# Recognizing an acidic surface on a Methanobrevibacter transcriptional regulator

A protein surface rich in aspartate and glutamate poses a problem of compensation. Its carboxylates are well solvated, and a binder that covers them must replace the water it displaces with suitably placed partners. Here the surface belongs to a transcriptional regulator from Methanobrevibacter, possibly a single domain of it, and the binder is an antibody Fv. All structures and rankings below are computed predictions, with no affinity measurement behind them.

Target sequence: MNISSYRVKVMKTLKDEVKIPTVIVKDCDIVPNHISKVLSELKEVGAVECLNEEAKGRLYGLTDLGDEIVDNLAE

Starting Fv: VH: DVQLQESGPSLVKPSQTLSLTCSVTGDSDTNVHWSWIRKFPGNRLEYMGYVSYSGRARYNPSLKSRISITRDTSKNQYYLDLNSVTTEDTATYYCANYRGYYWGQGTLVTVSA VL: DIVLTQSPATLSVTPGNSVSLSCRASQSISGALHWYQQKSHESPRLLIKAASVRASGIPSRFSGSGSGTDFTLSINSVETEDFGMYFCQQGKKLPYTFGGGTKLEIK

Structure prediction before any mutation:
């Protein structure tokens, strides 16, 4: 299992689009039981944010920092 | 407390370039993406695009060939250039942060011969 | 582009009564729907982000609900300062399109 690969996939799928975790899992084709840890790690480093922390169907998107990280991964 | 102010000409002739400046004050964080949005007569709003804090821009595809959004971080200013304007580009132009939490006062630009 | 359809176009209400404004998306946007108020000669003001999260300083009489394609802004006990235009915006993916607006006016 390569968690760093999942972090990159998750950030790339959030480029200019916000998603709920079940959509991220589907779009990235990653193991579903890792999504909460991956999102938590990306939040901790400030790369993603949750727009509605207290609501059902949590929406995740890139922060401004996360967007820059993805742009630097281009190619 | 962040404040945004749009400035530029209020009248532009068809086929010319519309150029506007957004000045940001009270911003303690230069790592913010900034957007341009316009409101046409008849209350139709259009998201135009944004510029990242490193200067990369993303545009509404409907404007892609005509639009440029840039920044000058040292002046805390953000710019809109819209080429080849027509009377259909008459609108009130707003700058706002990427997520839309802060908006400027807006500036009306009329495109007329 | 994701199309947002707001209804009604105009809503007349007596202050003190409650109203609901509708926004419908042409495809699922999950909960990525934002509500703005714009009064005459003012810039838009964010009321609700992500379908249900009130922005800072917004009175509790404003609330939002919905997910997927159908969204509602509710104003409980409308006050005279609430009259004006209300816009929804999808924040799901670029371009972040807006609805056509609902004008809330005094009956």
């Amino acid at each position: 299992m390569n968690i760093s690969s999942y972090r990159v996939k998750v950030m790339k799928t959030l480029k200019d689009e916000v998603k709920i975790p079940t959509v991220i899992v589907k779009d990235c084709d990653i193991v579903p039981n890792h999504i909460s840890k991956v999102l938590s790690e990306l939040k901790e480093v400030g790369a993603v944010e949750c727009l509605n922390e207290e609501a059902k169907g949590r929406l995740y998107g890139l922060t401004d920092l996360g967007d820059e990280i993805v742009d630097n991964l281009a190619e | 407390d962040v404040q945004l102010q749009e400035s530029g000409p209020s009248l532009v002739k068809p086929s010319q370039t519309l150029s506007l400046t957004c000045s940001v004050t009270g911003d303690s964080d230069t790592n913010v993406h900034w957007s341009w949005i316009r409101k046409f007569p008849g209350n139709r709003l259009e998201y135009m695009g944004y510029v990242s804090y490193s200067g990369r821009a993303r545009y509404n595809p409907s404007l892609k060939s005509r639009i440029s959004i840039t920044r000058d971080t040292s002046k805390n200013q953000y710019y809109l250039d819209l080429n080849s304007v027509t009377t259909e580009d008459t609108a009130t132009y707003y700058c706002a942060n990427y997520r839309g939490y802060y908006w400027g006062q807006g500036t009306l630009v009329t495109v007329s011969a | 582009d994701i199309v947002l359809t707001q209804s009604p176009a105009t809503l007349s209400v007596t202050p003190g009564n409650s109203v609901s404004l509708s926004c419908r998306a042409s495809q699922s946007i999950s909960g990525a729907l934002h509500w703005y108020q714009q009064k005459s000669h003012e810039s838009p003001r964010l009321l609700i982000k992500a379908a249900s999260v009130r922005a800072s300083g917004i009175p509790s009489r404003f609330s939002g609900s919905g997910s997927g394609t159908d969204f509602t802004l509710s104003i409980n006990s409308v006050e005279t300062e609430d009259f004006g235009m209300y816009f929804c915006q999808q924040g799901k993916k670029l371009p972040y399109t807006f609805g056509g607006g609902t004008k809330l006016e005094i009956k």

Numbering runs sequentially along each chain. Antibody residues are marked VH or VL, and unmarked residues belong to the target. Each mutant is compared with the parent sequence, the best design up to that point.

The site includes a helix bearing D64, D67, E68 and D71, a loop running from K15 to I20, and strand residues such as E49 and L62. VH covers the helix, while CDR-L3 lies along the loop.

## The CDR3 loops

The first swap, VL G91D, replaces a CDR-L3 glycine that only grazes V18. The mutant ranks lower, and no reliable bound arrangement emerges. This position may lack room for a side chain or need glycine's backbone freedom.

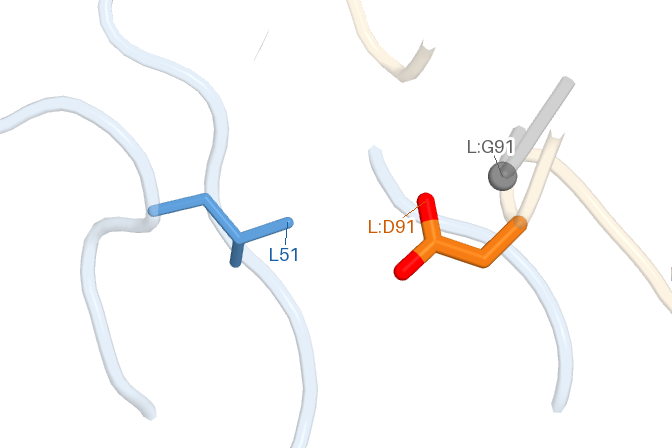
VL G91D near target L51, with the old side chain gray, the new one orange and target residues blue. Throughout, dashed lines are the polar contacts of just the one model drawn; the text counts only contacts that most of the models share.

VH Y98L changes a CDR-H3 tyrosine in faint contact with D16 and D64. The ranking holds steady, so the parent sequence stays. Leucine just brushes D64, suggesting that the ring and hydroxyl contribute little in this setting.

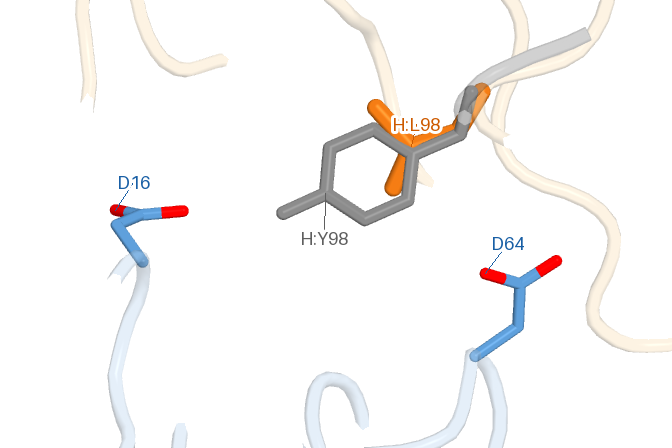
VH Y98L with target D16 and D64.

## CDR-H2 against the acidic helix

VH Y53 rests against D64 and E68, and VH Y53H gives it a smaller, more polar ring. This mutant ranks level with the parent sequence and is set aside. The packing gives way to a hydrogen bond involving the backbone and E68, apparently an even trade.

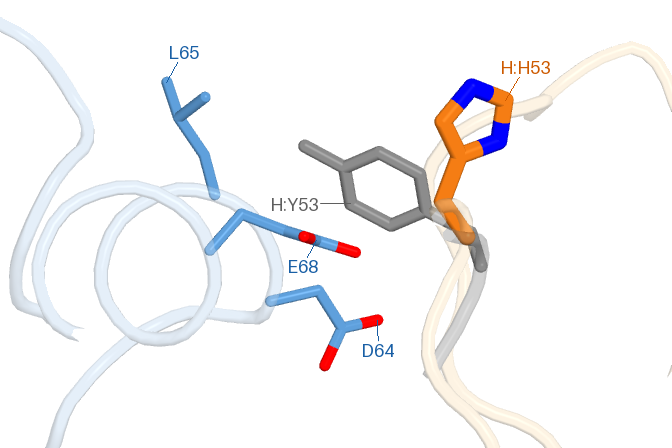
VH Y53H with target D64, L65 and E68.

Next door, VH S52D replaces a serine hydrogen-bonded to E68. The result ranks far lower, without a dependable model of the complex. Serine can donate a hydrogen bond to a carboxylate, whereas ionized aspartate cannot, and its charge is probably repelled by the acidic helix.

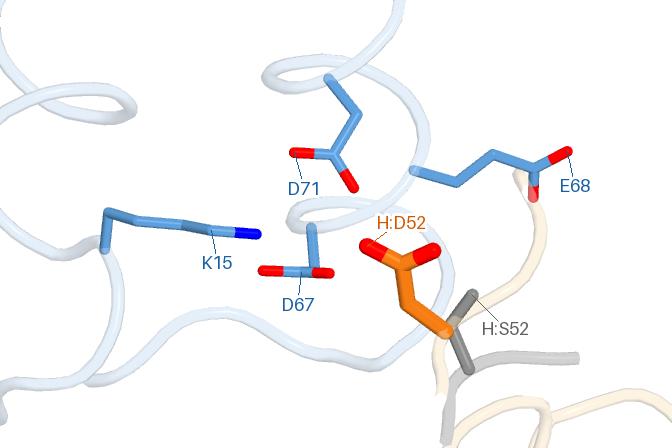
VH S52D with target K15, D67, E68 and D71.

## Around the K15–V18 loop

VL K93R alters a CDR-L3 lysine that lies against E17. The mutant ranks higher and becomes the parent sequence. Arginine packs on E17 too, while elsewhere VH H33 gains a hydrogen bond to the D64 backbone and VH Y50 gains one to D67. The broad guanidinium group may seat the Fv a little differently, but the local contact alone does not explain the gain.

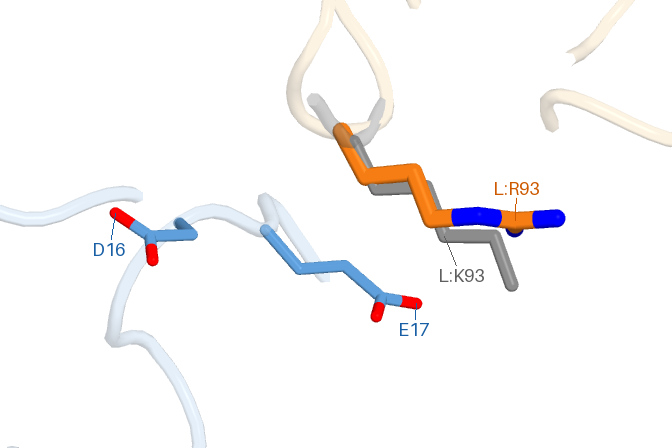
VL K93R with target D16 and E17.

VH Y50Q removes the CDR-H2 tyrosine now bonded to D67. Its rank is essentially unchanged, and tyrosine is kept. Glutamine finds no lasting partner, and VH H33 loses its bond to the D64 backbone. However, VH R58 forms a salt bridge with D67 and VH Y98 settles against D64, so neighbors seem to make up the loss.

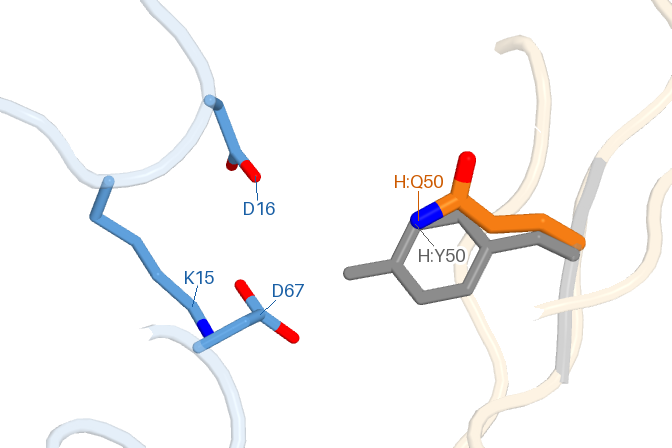
VH Y50Q with target K15, D16 and D67.

VL G91S revisits the glycine that skims V18, this time with a small neutral side chain. The design ranks far lower and yields no trustworthy docking geometry. Since serine and aspartate both do badly, charge cannot be the whole explanation. Tight space or an unusual backbone conformation would fit both results.

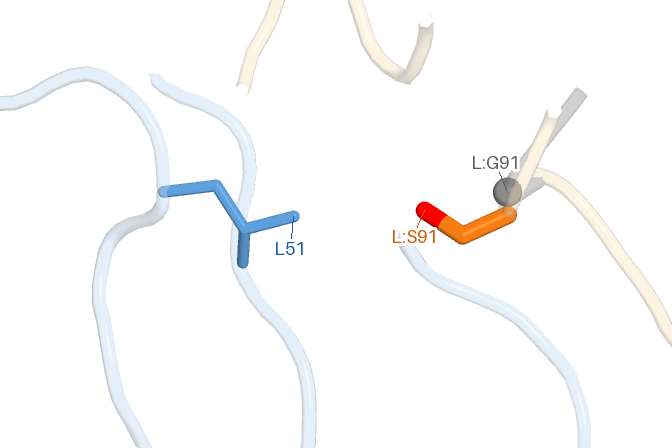
VL G91S near target L51.

VL L94 packs against D16 and shares a main-chain hydrogen bond with it. The swap VL L94R ranks higher and is carried forward. Arginine preserves both contacts and adds salt bridges to D16 and D67, linking the target's loop and helix. These likely outweigh its closeness to the positive K15 and the loss of the bond from VH H33 to the D64 backbone.

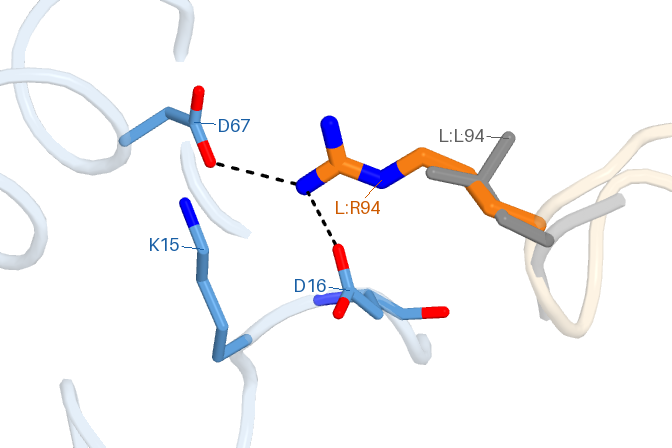
VL L94R with target K15, D16 and D67.

## CDR-H3 at the start of the helix

VH Y98R replaces the tyrosine, which at this stage has only marginal contact with D64. Ranking higher, this mutant becomes the parent sequence. Arginine forms a salt bridge with D64 and a hydrogen bond to the L62 backbone, and VH H33 recovers its bond to the D64 backbone. Meanwhile VL R94 moves away from K15 and loses its D67 salt bridge and its main-chain bond to D16. In this background, a long cationic donor seems to be worth that rearrangement.

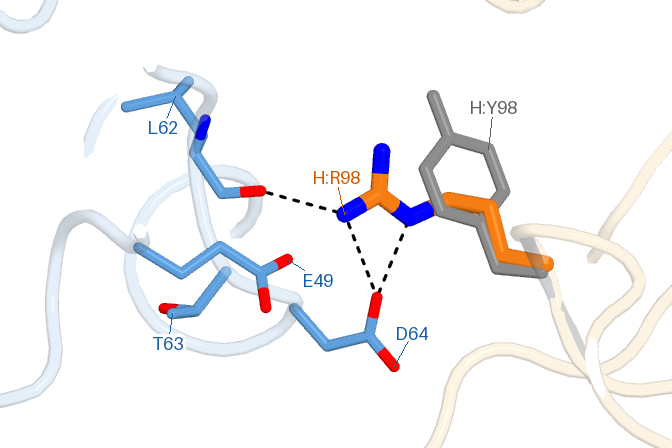
VH Y98R with target E49, L62, T63 and D64.

VH R98H exchanges that arginine, with its links to D64 and L62, for histidine. The mutant ranks lower, so arginine stays. Shorter and mostly neutral, histidine scarcely reaches D64. New hydrogen bonds from VH Y50 to D67 and from VH R56 to N72 and the D71 backbone apparently fail to compensate.

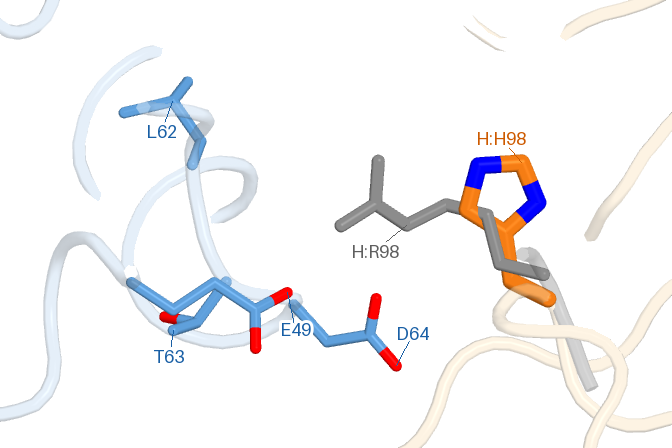
VH R98H with target E49, L62, T63 and D64.

VH G100L adds a side chain to a CDR-H3 position with no persistent target contact. It ranks higher and is adopted. Leucine makes no stable contact either, yet hydrogen bonds appear from VH Y50 to D67, VH R56 to the D71 backbone, and VL R94 to the K15 backbone. The effect is presumably indirect, perhaps through a stiffer loop or better packing within the Fv.

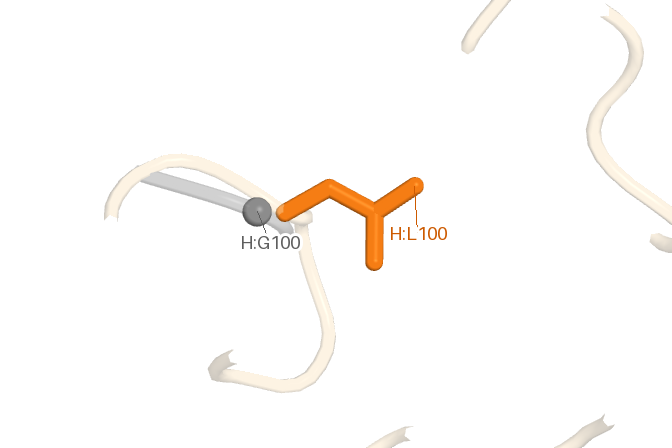
VH G100L, with no target residue near enough to be drawn.

## CDR-L2 at the rim

VL S52M lengthens a serine that lightly touches A55. The mutant ranks neither higher nor lower and is not retained. Methionine does pack against A55, but such a small peripheral patch probably buries too little surface to matter.

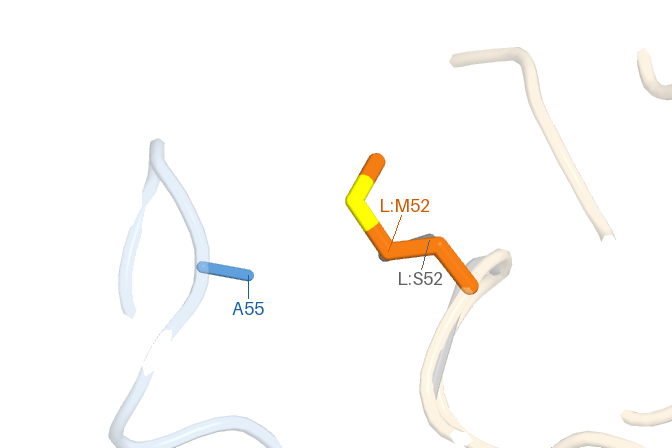
VL S52M with target A55.

## Side chains along D64, D67 and D71

VL R94L restores the original leucine. In the current parent sequence, arginine forms salt bridges with D16 and D67, packs on D16, bonds to the K15 and D16 backbones, and sits near the charge of K15. The reversion ranks about the same, and arginine remains. Leucine keeps the packing and main-chain bond with D16, while VH R58 shifts its salt bridge from D71 to D16. That substitution of partners may be why the earlier advantage of arginine no longer shows.

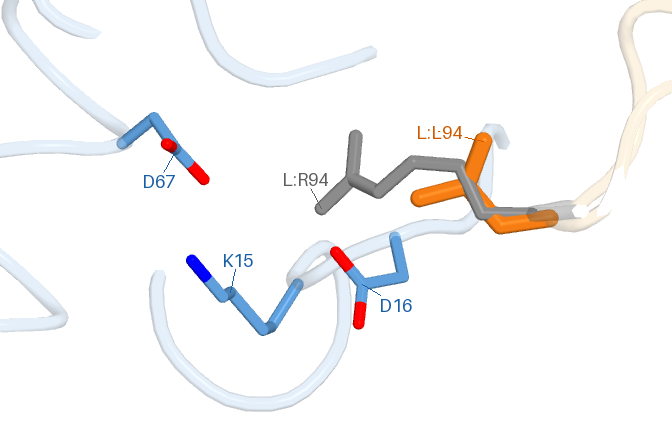
VL R94L with target K15, D16 and D67.

VH R98Y also reverses an earlier swap, removing a salt bridge to D64 and hydrogen bonds to the L62 and T63 backbones. Again the rank hardly moves, and the parent sequence stands. Tyrosine now packs on D64 and D67 and hydrogen-bonds to D67, while VL R94 draws away from K15. With VH L100 present, the ring seems to find a productive placement that it lacked before.

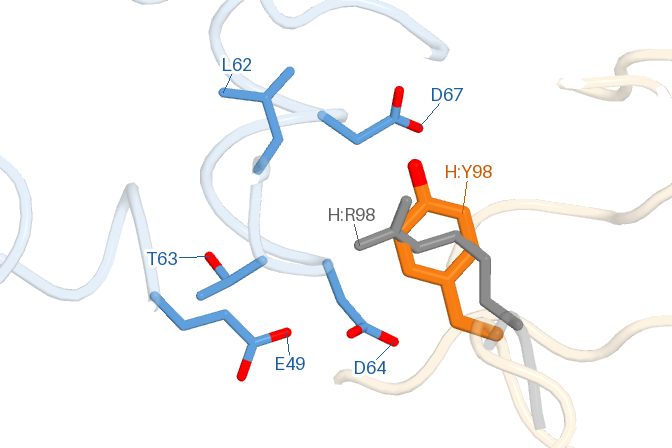
VH R98Y with target E49, L62, T63, D64 and D67.

VH R56N shortens a CDR-H2 arginine that lies on D71 and bonds to its backbone. The two designs rank alike, and the swap is dropped. Asparagine only just meets D71, VH Y50 gains packing on D67, and VH Y53 loses it on L65. This contact near the end of the helix appears dispensable.

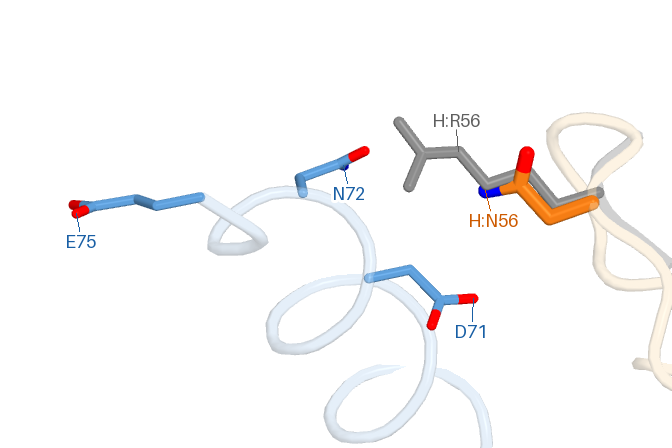
VH R56N with target D71, N72 and E75.

## The assembled interface

The best design carries VH Y98R+G100L and VL K93R+L94R. It ranks far higher than the starting Fv, and its interface is predicted with confidence.

Final Fv: VH: DVQLQESGPSLVKPSQTLSLTCSVTGDSDTNVHWSWIRKFPGNRLEYMGYVSYSGRARYNPSLKSRISITRDTSKNQYYLDLNSVTTEDTATYYCANRRLYYWGQGTLVTVSA VL: DIVLTQSPATLSVTPGNSVSLSCRASQSISGALHWYQQKSHESPRLLIKAASVRASGIPSRFSGSGSGTDFTLSINSVETEDFGMYFCQQGKRRPYTFGGGTKLEIK

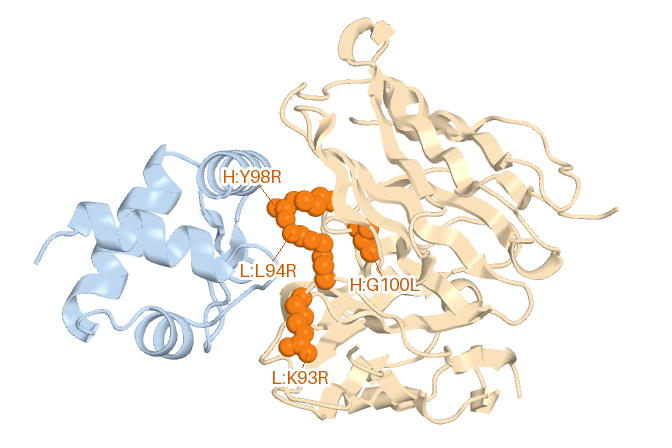
The final complex, with the target pale blue, the Fv pale orange and side chains that differ from the start as orange spheres.

The predictions favor hydrogen-bond donors and positive charges facing the target's acids. On the helix, VH H33 engages D64 and D67, VH S52 and VH S54 bond to E68, and VH R58 pairs with D71. VH R99 pairs with E49. Along the loop, VL K92 binds E17 and the V18 backbone in the model, and VL A50 and VL V53 add nonpolar packing around N52. Of these positions only VH 52 is tested by a swap, so the importance of the others is inferred from their contacts.

Arginine is favored over lysine at VL 93, and leucine over glycine at VH 100. Arginine also suits VL 94 and VH 98, although in the final background either can revert singly, to leucine and tyrosine respectively, with little change. VH 50, VH 53, VH 56 and VL 52 tolerate the alternatives tried.

The predictions argue for keeping glycine at VL 91, and against aspartate at VH 52 or histidine in place of arginine at VH 98.